Replacements in a nanobody against an excisionase-family protein

An aspartate on a helix, with leucines close by, marks the site considered here. The target is an excisionase-family DNA binding domain protein from Cyanophyceae, and the binder is a nanobody. Every structure and binding outcome below is computed, and none is measured.

Target sequence: MRHKEQNTKNNNGGDEQLLTTGEVAKSLRVHQRTVQRWISSHKLKAIKVGPRIWRIRQGDLDLFLSNQNQEETDI

Starting nanobody: ELQLVESGGGLVQAGGSLTVSCAASGFGFVPARMGWSRQAPGKERELVAAIGLFGRTNYADTVKGRFTISRDNAKNTLYLQMNSLKPEDTAMYYCAARVLMEEDGEPIFRLYWGQGTQVTVSG

This is the structural model for those sequences.
């Protein structure tokens, strides 16, 4: 087919890629310190892979971005 | 300030298909989550579908299997492909975006809405 779509159909492969705190910060246009603060305060789920070294699953990042304001609007 | 402009609504026969689009524009904000809600006359606005920055989706039970949400982050555009349309899908369809902001190190989410595009399903 002309077009390949791997992420447009409800395929729950969203955890397949790990992001650094720097990559998350760049994607969200926030400072890396802010991402680290979200991790240390348990707002953003992350995997500790070394001293002060974190990795974030894309699916956990999407969940963090969706869960902040409850279900009033569900968006 | 983020602006959302829907397009692609119209009149369609039951069983038909339609794609609505939403263009997002504005300074300095990342739409962390985008979605579609709809409101029919005399009813409350209800969620239709939502999609996260990395593609995680959620659909209302009434549209699962018939509607597909997608987004193009490079174009800041949100799409809703609607297939197998029914008269009860008739509604004003609103684009929405939840924008992440930071204040004092805390994540703050603000919700923006478009003006809506009418979808009318006859027959």
């Amino acid at each position: 087919m002309r077009h390949k779509e791997q992420n447009t159909k409800n395929n729950n492969g969203g955890d397949e890629q790990l992001l650094t705190t720097g990559e998350v910060a760049k994607s969200l246009r926030v400072h890396q310190r802010t991402v680290q603060r979200w991790i240390s305060s348990h707002k953003l789920k992350a995997i500790k892979v070394g001293p002060r070294i974190w990795r974030i699953r894309q699916g956990d990042l999407d969940l963090f971005l969706s869960n902040q304001n409850q279900e009033e609007t569900d968006i | 300030e983020l602006q959302l402009v829907e397009s692609g609504g119209g009149l369609v026969q039951a069983g038909g298909s339609l794609t609505v689009s939403c263009a997002a524009s504005g300074f300095g904000f990342v739409p962390a989550r985008m979605g579609w809600s709809r409101q029919a006359p005399g009813k409350e606005r209800e969620l239709v579908a939502a999609i996260g920055l990395f593609g995680r989706t959620n659909y209302a039970d009434t549209v699962k299997g018939r509607f597909t949400i997608s987004r193009d982050n490079a174009k800041n555009t949100l799409y809703l492909q609607m297939n197998s349309l029914k008269p009860e899908d008739t509604a004003m369809y609103y684009c929405a975006a939840r924008v992440l902001m930071e204040e004092d190190g805390e994540p703050i989410f603000r919700l923006y809405w478009g003006q809506g595009t009418q979808v009318t399903v006859s027959g």

Numbering runs sequentially along each chain, not by an antibody scheme. At the start, the binder's CDR2 loop meets that aspartate, target D62, while CDR1 lies by target L28 and R29 and CDR3 reaches target W38. Every replacement is in the binder, and each step is compared with the parent, the best design so far.

Is there any binding benefit from F54M with F109L? F54 in CDR2 rests against target L19, Q58, L61 and D62, with a backbone hydrogen bond to D62, and F109 in CDR3 touches target L65. No benefit is predicted: the pair is a liability and is dropped. The variant cannot be placed reliably on the target, so contacts cannot explain the loss.

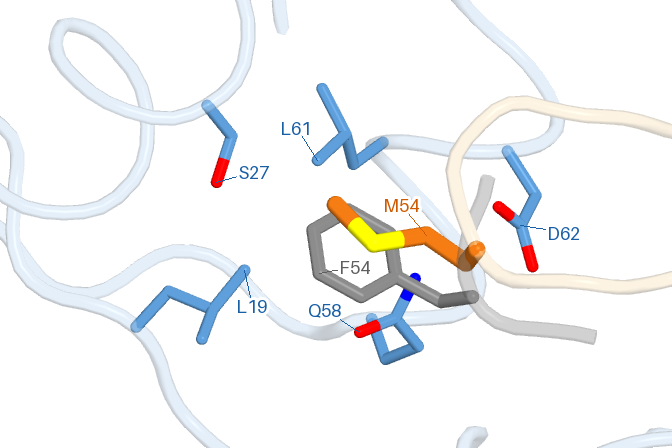
F54M beside target L19, Q58, L61 and D62, with the old side chain gray, the new one orange and target residues blue. Only one of the repeated predictions is pictured each time, with dashes for its possible hydrogen bonds; a bond that most other predictions lack is treated as absent in the text.

How does the G105Y and F109Y variant bind compared with the parent? In CDR3, the G105 backbone hydrogen-bonds to target W38, and F109 lies on target L65. The variant is predicted to bind much as the parent does, and is not kept. Y105 adds contacts with target R33, T34 and R37, and Y109 with target F64 and N67. Binder R98 and E102 lose hydrogen bonds, which may offset those gains.

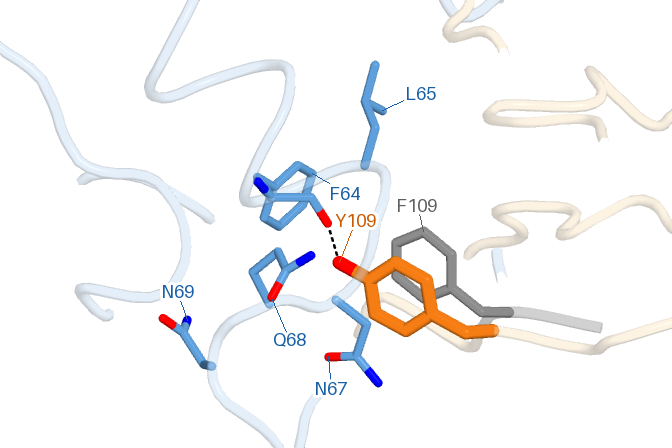
F109Y near target F64, L65 and N67.

Is there any binding penalty from F54R with G55H? F54 covers target L19 and L61, while G55 only grazes target D62. Yes, a penalty is predicted, and the parent stays. No dependable pose emerges. A charged arginine may suit the two leucines poorly, though the histidine could also be responsible.

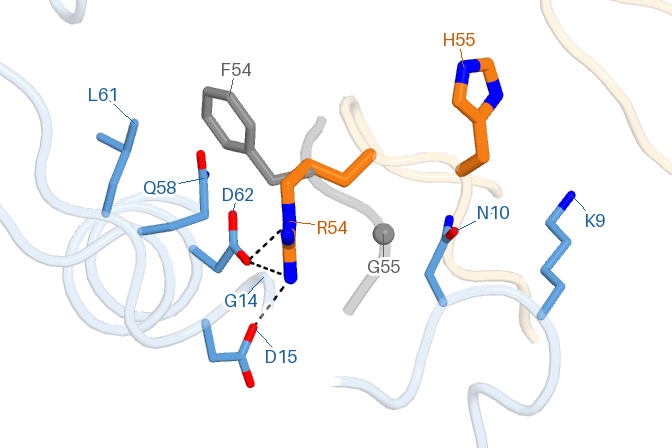
F54R and G55H near target Q58, L61 and D62.

Does binding benefit from G28E with Y59L? G28 in CDR1 brushes target R29, and Y59 in CDR2 has no lasting target contact. The prediction shows no benefit and no harm, so neither is kept. E28 still only brushes target R29: opposite charges placed near each other need not form a salt bridge.

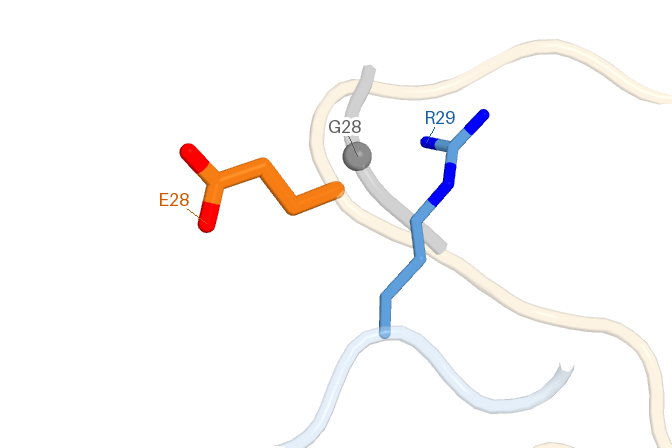
G28E beside target R29.

How does R56N with P107A compare with the parent? R56 in CDR2 leans on target D62, and P107 in CDR3 on target W38, K43 and F64. Modelled binding is about the same, and the parent stands. N56 gains a backbone hydrogen bond to target D62, while A107 retains only target W38 and binder E106 loses its salt bridge to target K43. Gains and losses may cancel.

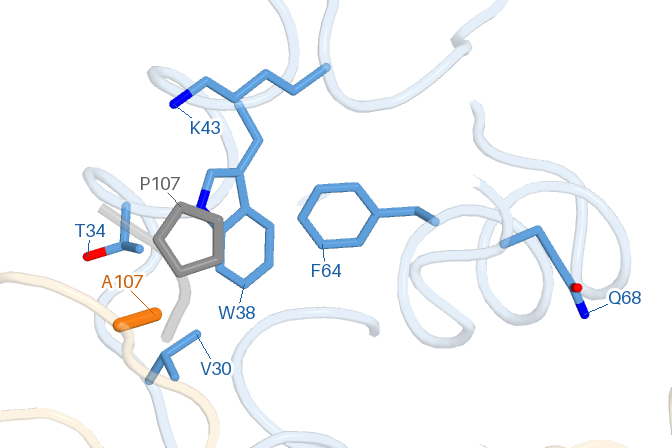
P107A near target W38, K43 and F64.

Does L53R carry a penalty? L53 in CDR2 engages target D62 through its backbone. Yes, predicted binding weakens, and the replacement is dropped. R53 keeps that hydrogen bond and adds one to target S27, but CDR3 loses contacts with target W38 and K43. Accommodating arginine may therefore unsettle another loop.

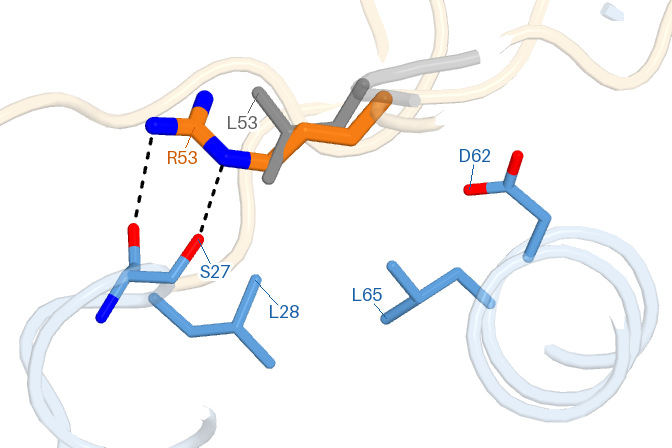
L53R among target S27, L28, D62 and L65.

Is anything gained from E102R with F109L? E102 in CDR3 touches and hydrogen-bonds to target T34, and F109 meets target L65. Neither benefit nor harm is predicted, and the parent stays. The pose shifts, R102 finds no regular partner, and L109 still meets target L65. Leucine seems tolerable here, which casts suspicion on F54M in the first step.

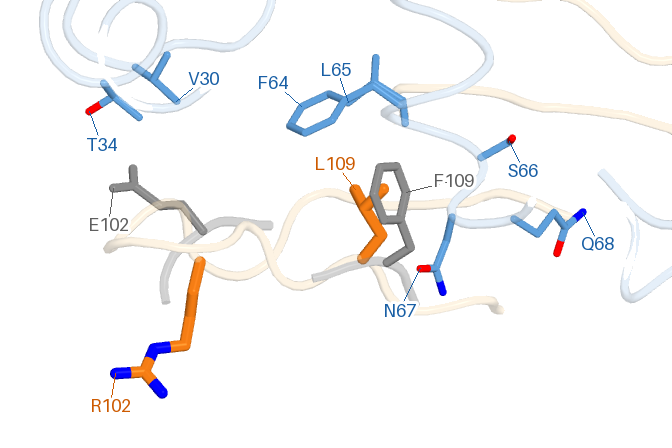
F109L and E102R near target T34, F64 and L65.

How does F54K with N58Y compare with the parent? F54 sits on the patch around target L19 and L61, while N58 in CDR2 makes no regular contact. The variant is predicted to bind far more weakly and is discarded. With no trustworthy pose the cause is uncertain, but lysine, like arginine, would bring charge to a partly nonpolar surface.

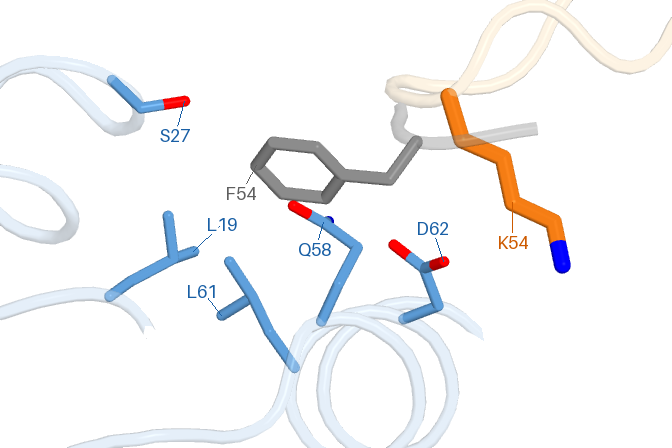
F54K near target L19, Q58, L61 and D62.

Is there a penalty from R56N alone? R56 lies against target D62. None is predicted, and no bonus either, so the parent remains. N56 only skims target D62, without the backbone bond seen alongside P107A. The arginine's positive charge appears dispensable, even beside an aspartate.

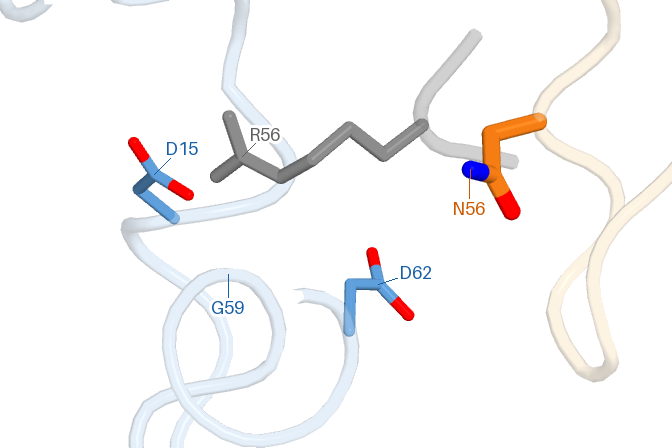
R56N near target D15, G59 and D62.

Does T57G bring any benefit? T57 in CDR2 hydrogen-bonds to target N10. Computed binding neither gains nor suffers, and the replacement is not kept. Glycine gives up that bond, suggesting that this link to a target loop contributes little.

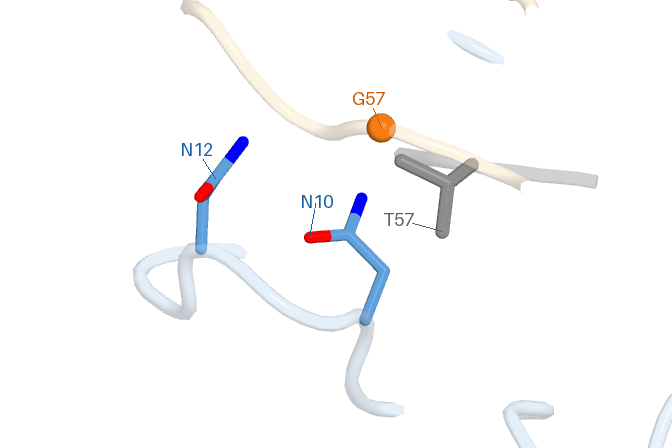
T57G near target N10 and N12.

How does the R56T variant bind compared with the parent? R56 rests on target D62 without hydrogen-bonding to it. The variant is predicted to bind more tightly and becomes the parent. T56 hydrogen-bonds to target D62 through both backbone and side chain, and binder A50 and L111 gain contact with target I75. Threonine holds its hydroxyl close to the backbone, which probably lets it grip the aspartate in a way arginine and asparagine do not.

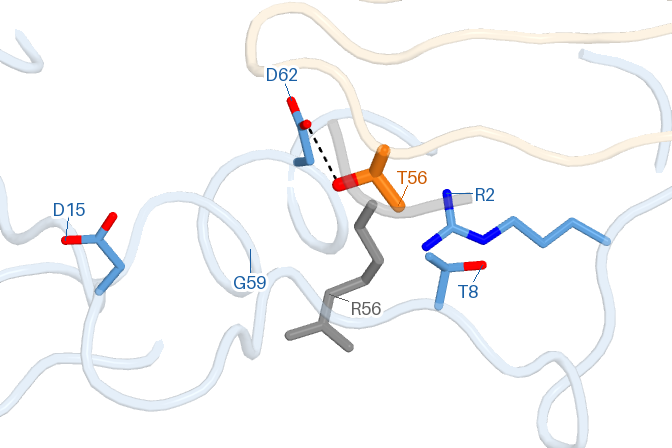
R56T near target G59 and D62.

Is there any penalty from L53Y with F54N? Both old residues bond to target D62 through their backbones; L53 also touches target L65, and F54 covers target L19, Q58 and L61. Yes, the predicted penalty is large, and both are dropped. Y53 hydrogen-bonds to target S27 and N54 to target D62, but binder positions 53 to 55 lose their backbone bonds to that aspartate, and N54 leaves the leucines. The new polar contacts apparently cannot repay these losses.

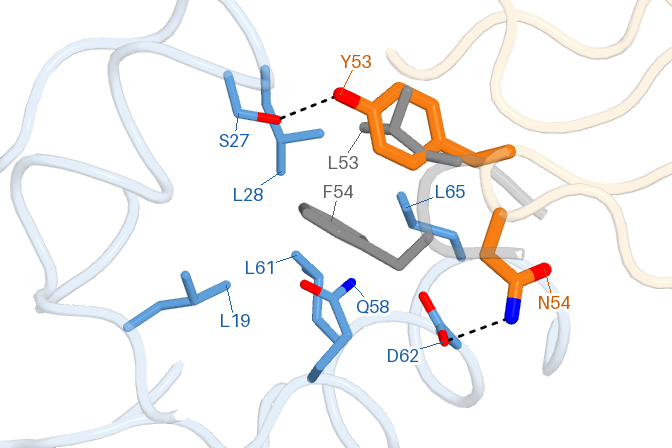
F54N and L53Y among target L19, S27, L61, D62 and L65.

Does binding benefit from F54Q with R98M? F54 occupies the target's L19 and L61 patch, and R98 in CDR3 hydrogen-bonds to the backbone of target I75. No, the pair is a severe predicted liability and is discarded. The pose is too uncertain to interpret, though the result fits a need for an aromatic ring at binder position 54. R98M may contribute too.

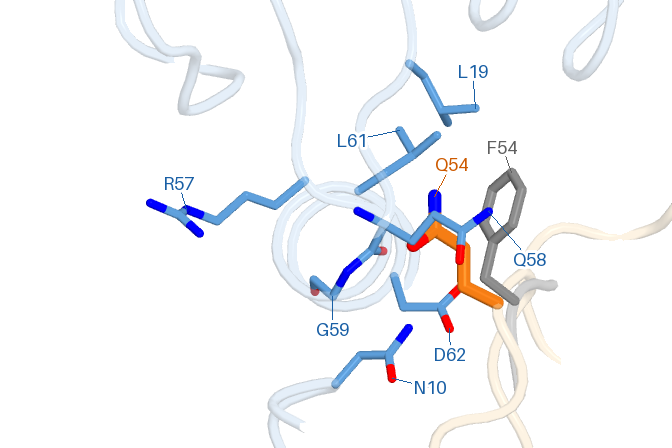
F54Q, laid onto the parent's pose, near target L19, Q58, L61 and D62.

How does E102S compare with the parent? E102 now simply touches target T34. Expected binding is about equal, so the parent stands. S102 holds no persistent contact, which suggests the glutamate adds little at this part of the site.

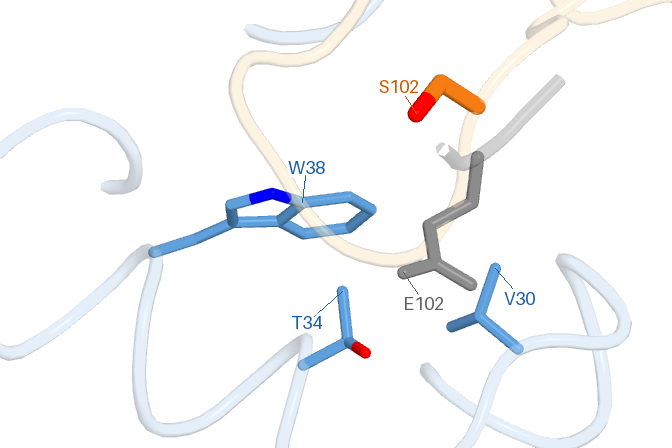
E102S near target V30, T34 and W38.

Does F109N cost anything? F109 lies against target L65. Yes, a binding penalty is predicted, and phenylalanine stays. N109 touches target Q68 instead, and binder V30 and L100 both lose target L28. Since leucine and tyrosine retain target L65 in variants that match their parent, this position probably needs a sizeable nonpolar surface.

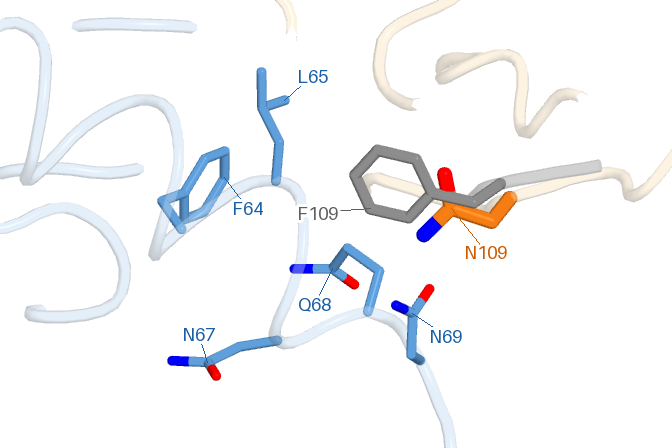
F109N near target F64, L65 and Q68.

Is there any benefit from F54Y with E102Q? F54 contacts target L19, Q58, L61 and D62, and E102 touches target T34. Yes, a benefit is predicted, and both join T56 in the new parent. Y54 keeps target L19, Q58 and L61 and the backbone bond to D62, while Q102 has no stable partner. The pose shifts, bringing binder E103 onto target V30 and T34 as CDR3 loses contacts with target W38 and L28. Preserving the ring probably preserves the fit, but neither replacement can be credited alone.

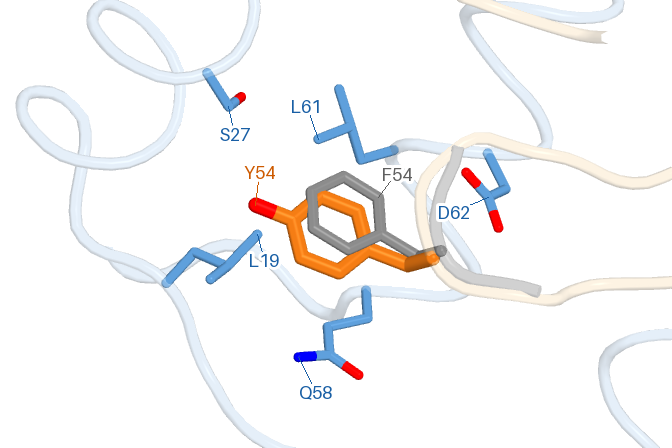
F54Y beside target L19, Q58, L61 and D62.

How does the A32V and R98K variant compare with the parent? A32 in CDR1 touches target L65, and R98 bonds to the backbone of target I75. The variant is predicted to bind more tightly, and both replacements are carried forward. In a shifted pose, V32 spans target L28 and L65, while K98 forms a salt bridge with target D74 and a hydrogen bond to the backbone of target L65. Fuller nonpolar packing, the charge pair or both may explain the gain.

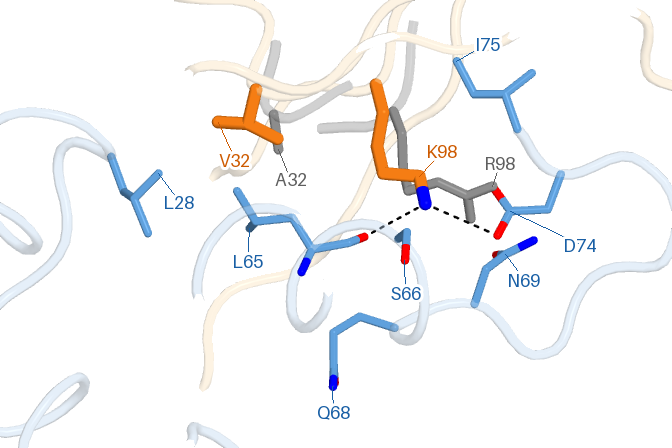
R98K and A32V among target L28, L65, D74 and I75.

Is there any penalty from N58E? Binder N58 has no consistent contact with the target. None is predicted, and no bonus either, so the parent is retained. E58 also finds no partner, which probably explains why the added charge matters little.

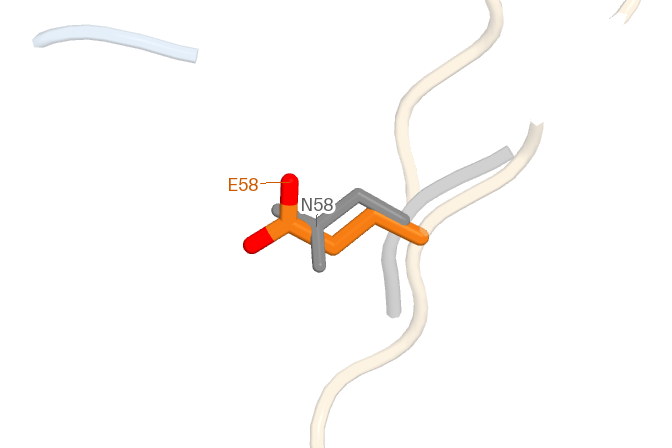
N58E, with no target residue close enough to be drawn.

The best design overall carries A32V, F54Y, R56T, R98K and E102Q. It is predicted to bind far better than the starting nanobody, with moderate confidence in the modelled interface.

Final nanobody: ELQLVESGGGLVQAGGSLTVSCAASGFGFVPVRMGWSRQAPGKERELVAAIGLYGTTNYADTVKGRFTISRDNAKNTLYLQMNSLKPEDTAMYYCAAKVLMQEDGEPIFRLYWGQGTQVTVSG

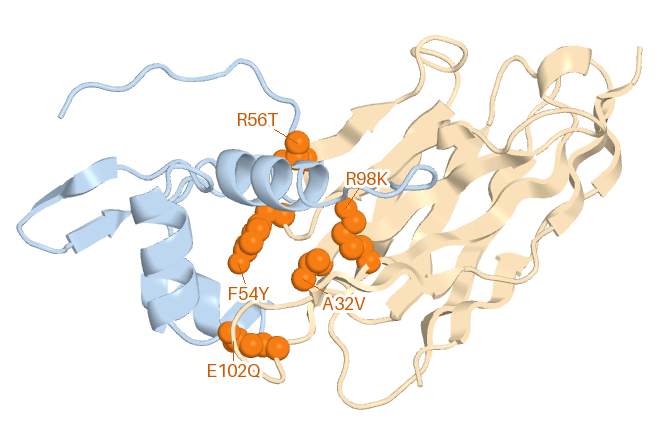
The whole final complex, with the target pale blue, the binder pale orange and side chains that differ from the start as orange spheres.

The predictions favor a binder that surrounds target D62 with hydrogen bonds, from the backbone of CDR2 positions 53 to 56 and from a threonine side chain at 56. They favor an aromatic ring, phenylalanine or tyrosine, at binder position 54 against target L19, Q58 and L61. Around target L65 they favor a sizeable hydrophobic residue at binder position 109 and, tested only as a pair, valine at 32 with lysine at 98, the lysine reaching target D74. Binder L47, A50, A96 and L111 supply a nonpolar surface for target I75, though no step tests them.

The predictions argue against arginine at binder position 53 and asparagine at 109. Every variant with methionine, arginine, lysine, asparagine or glutamine at 54 also fares worse, although each carries a second replacement. Changes at binder positions 57 and 58, and serine at 102, make little computed difference on their own.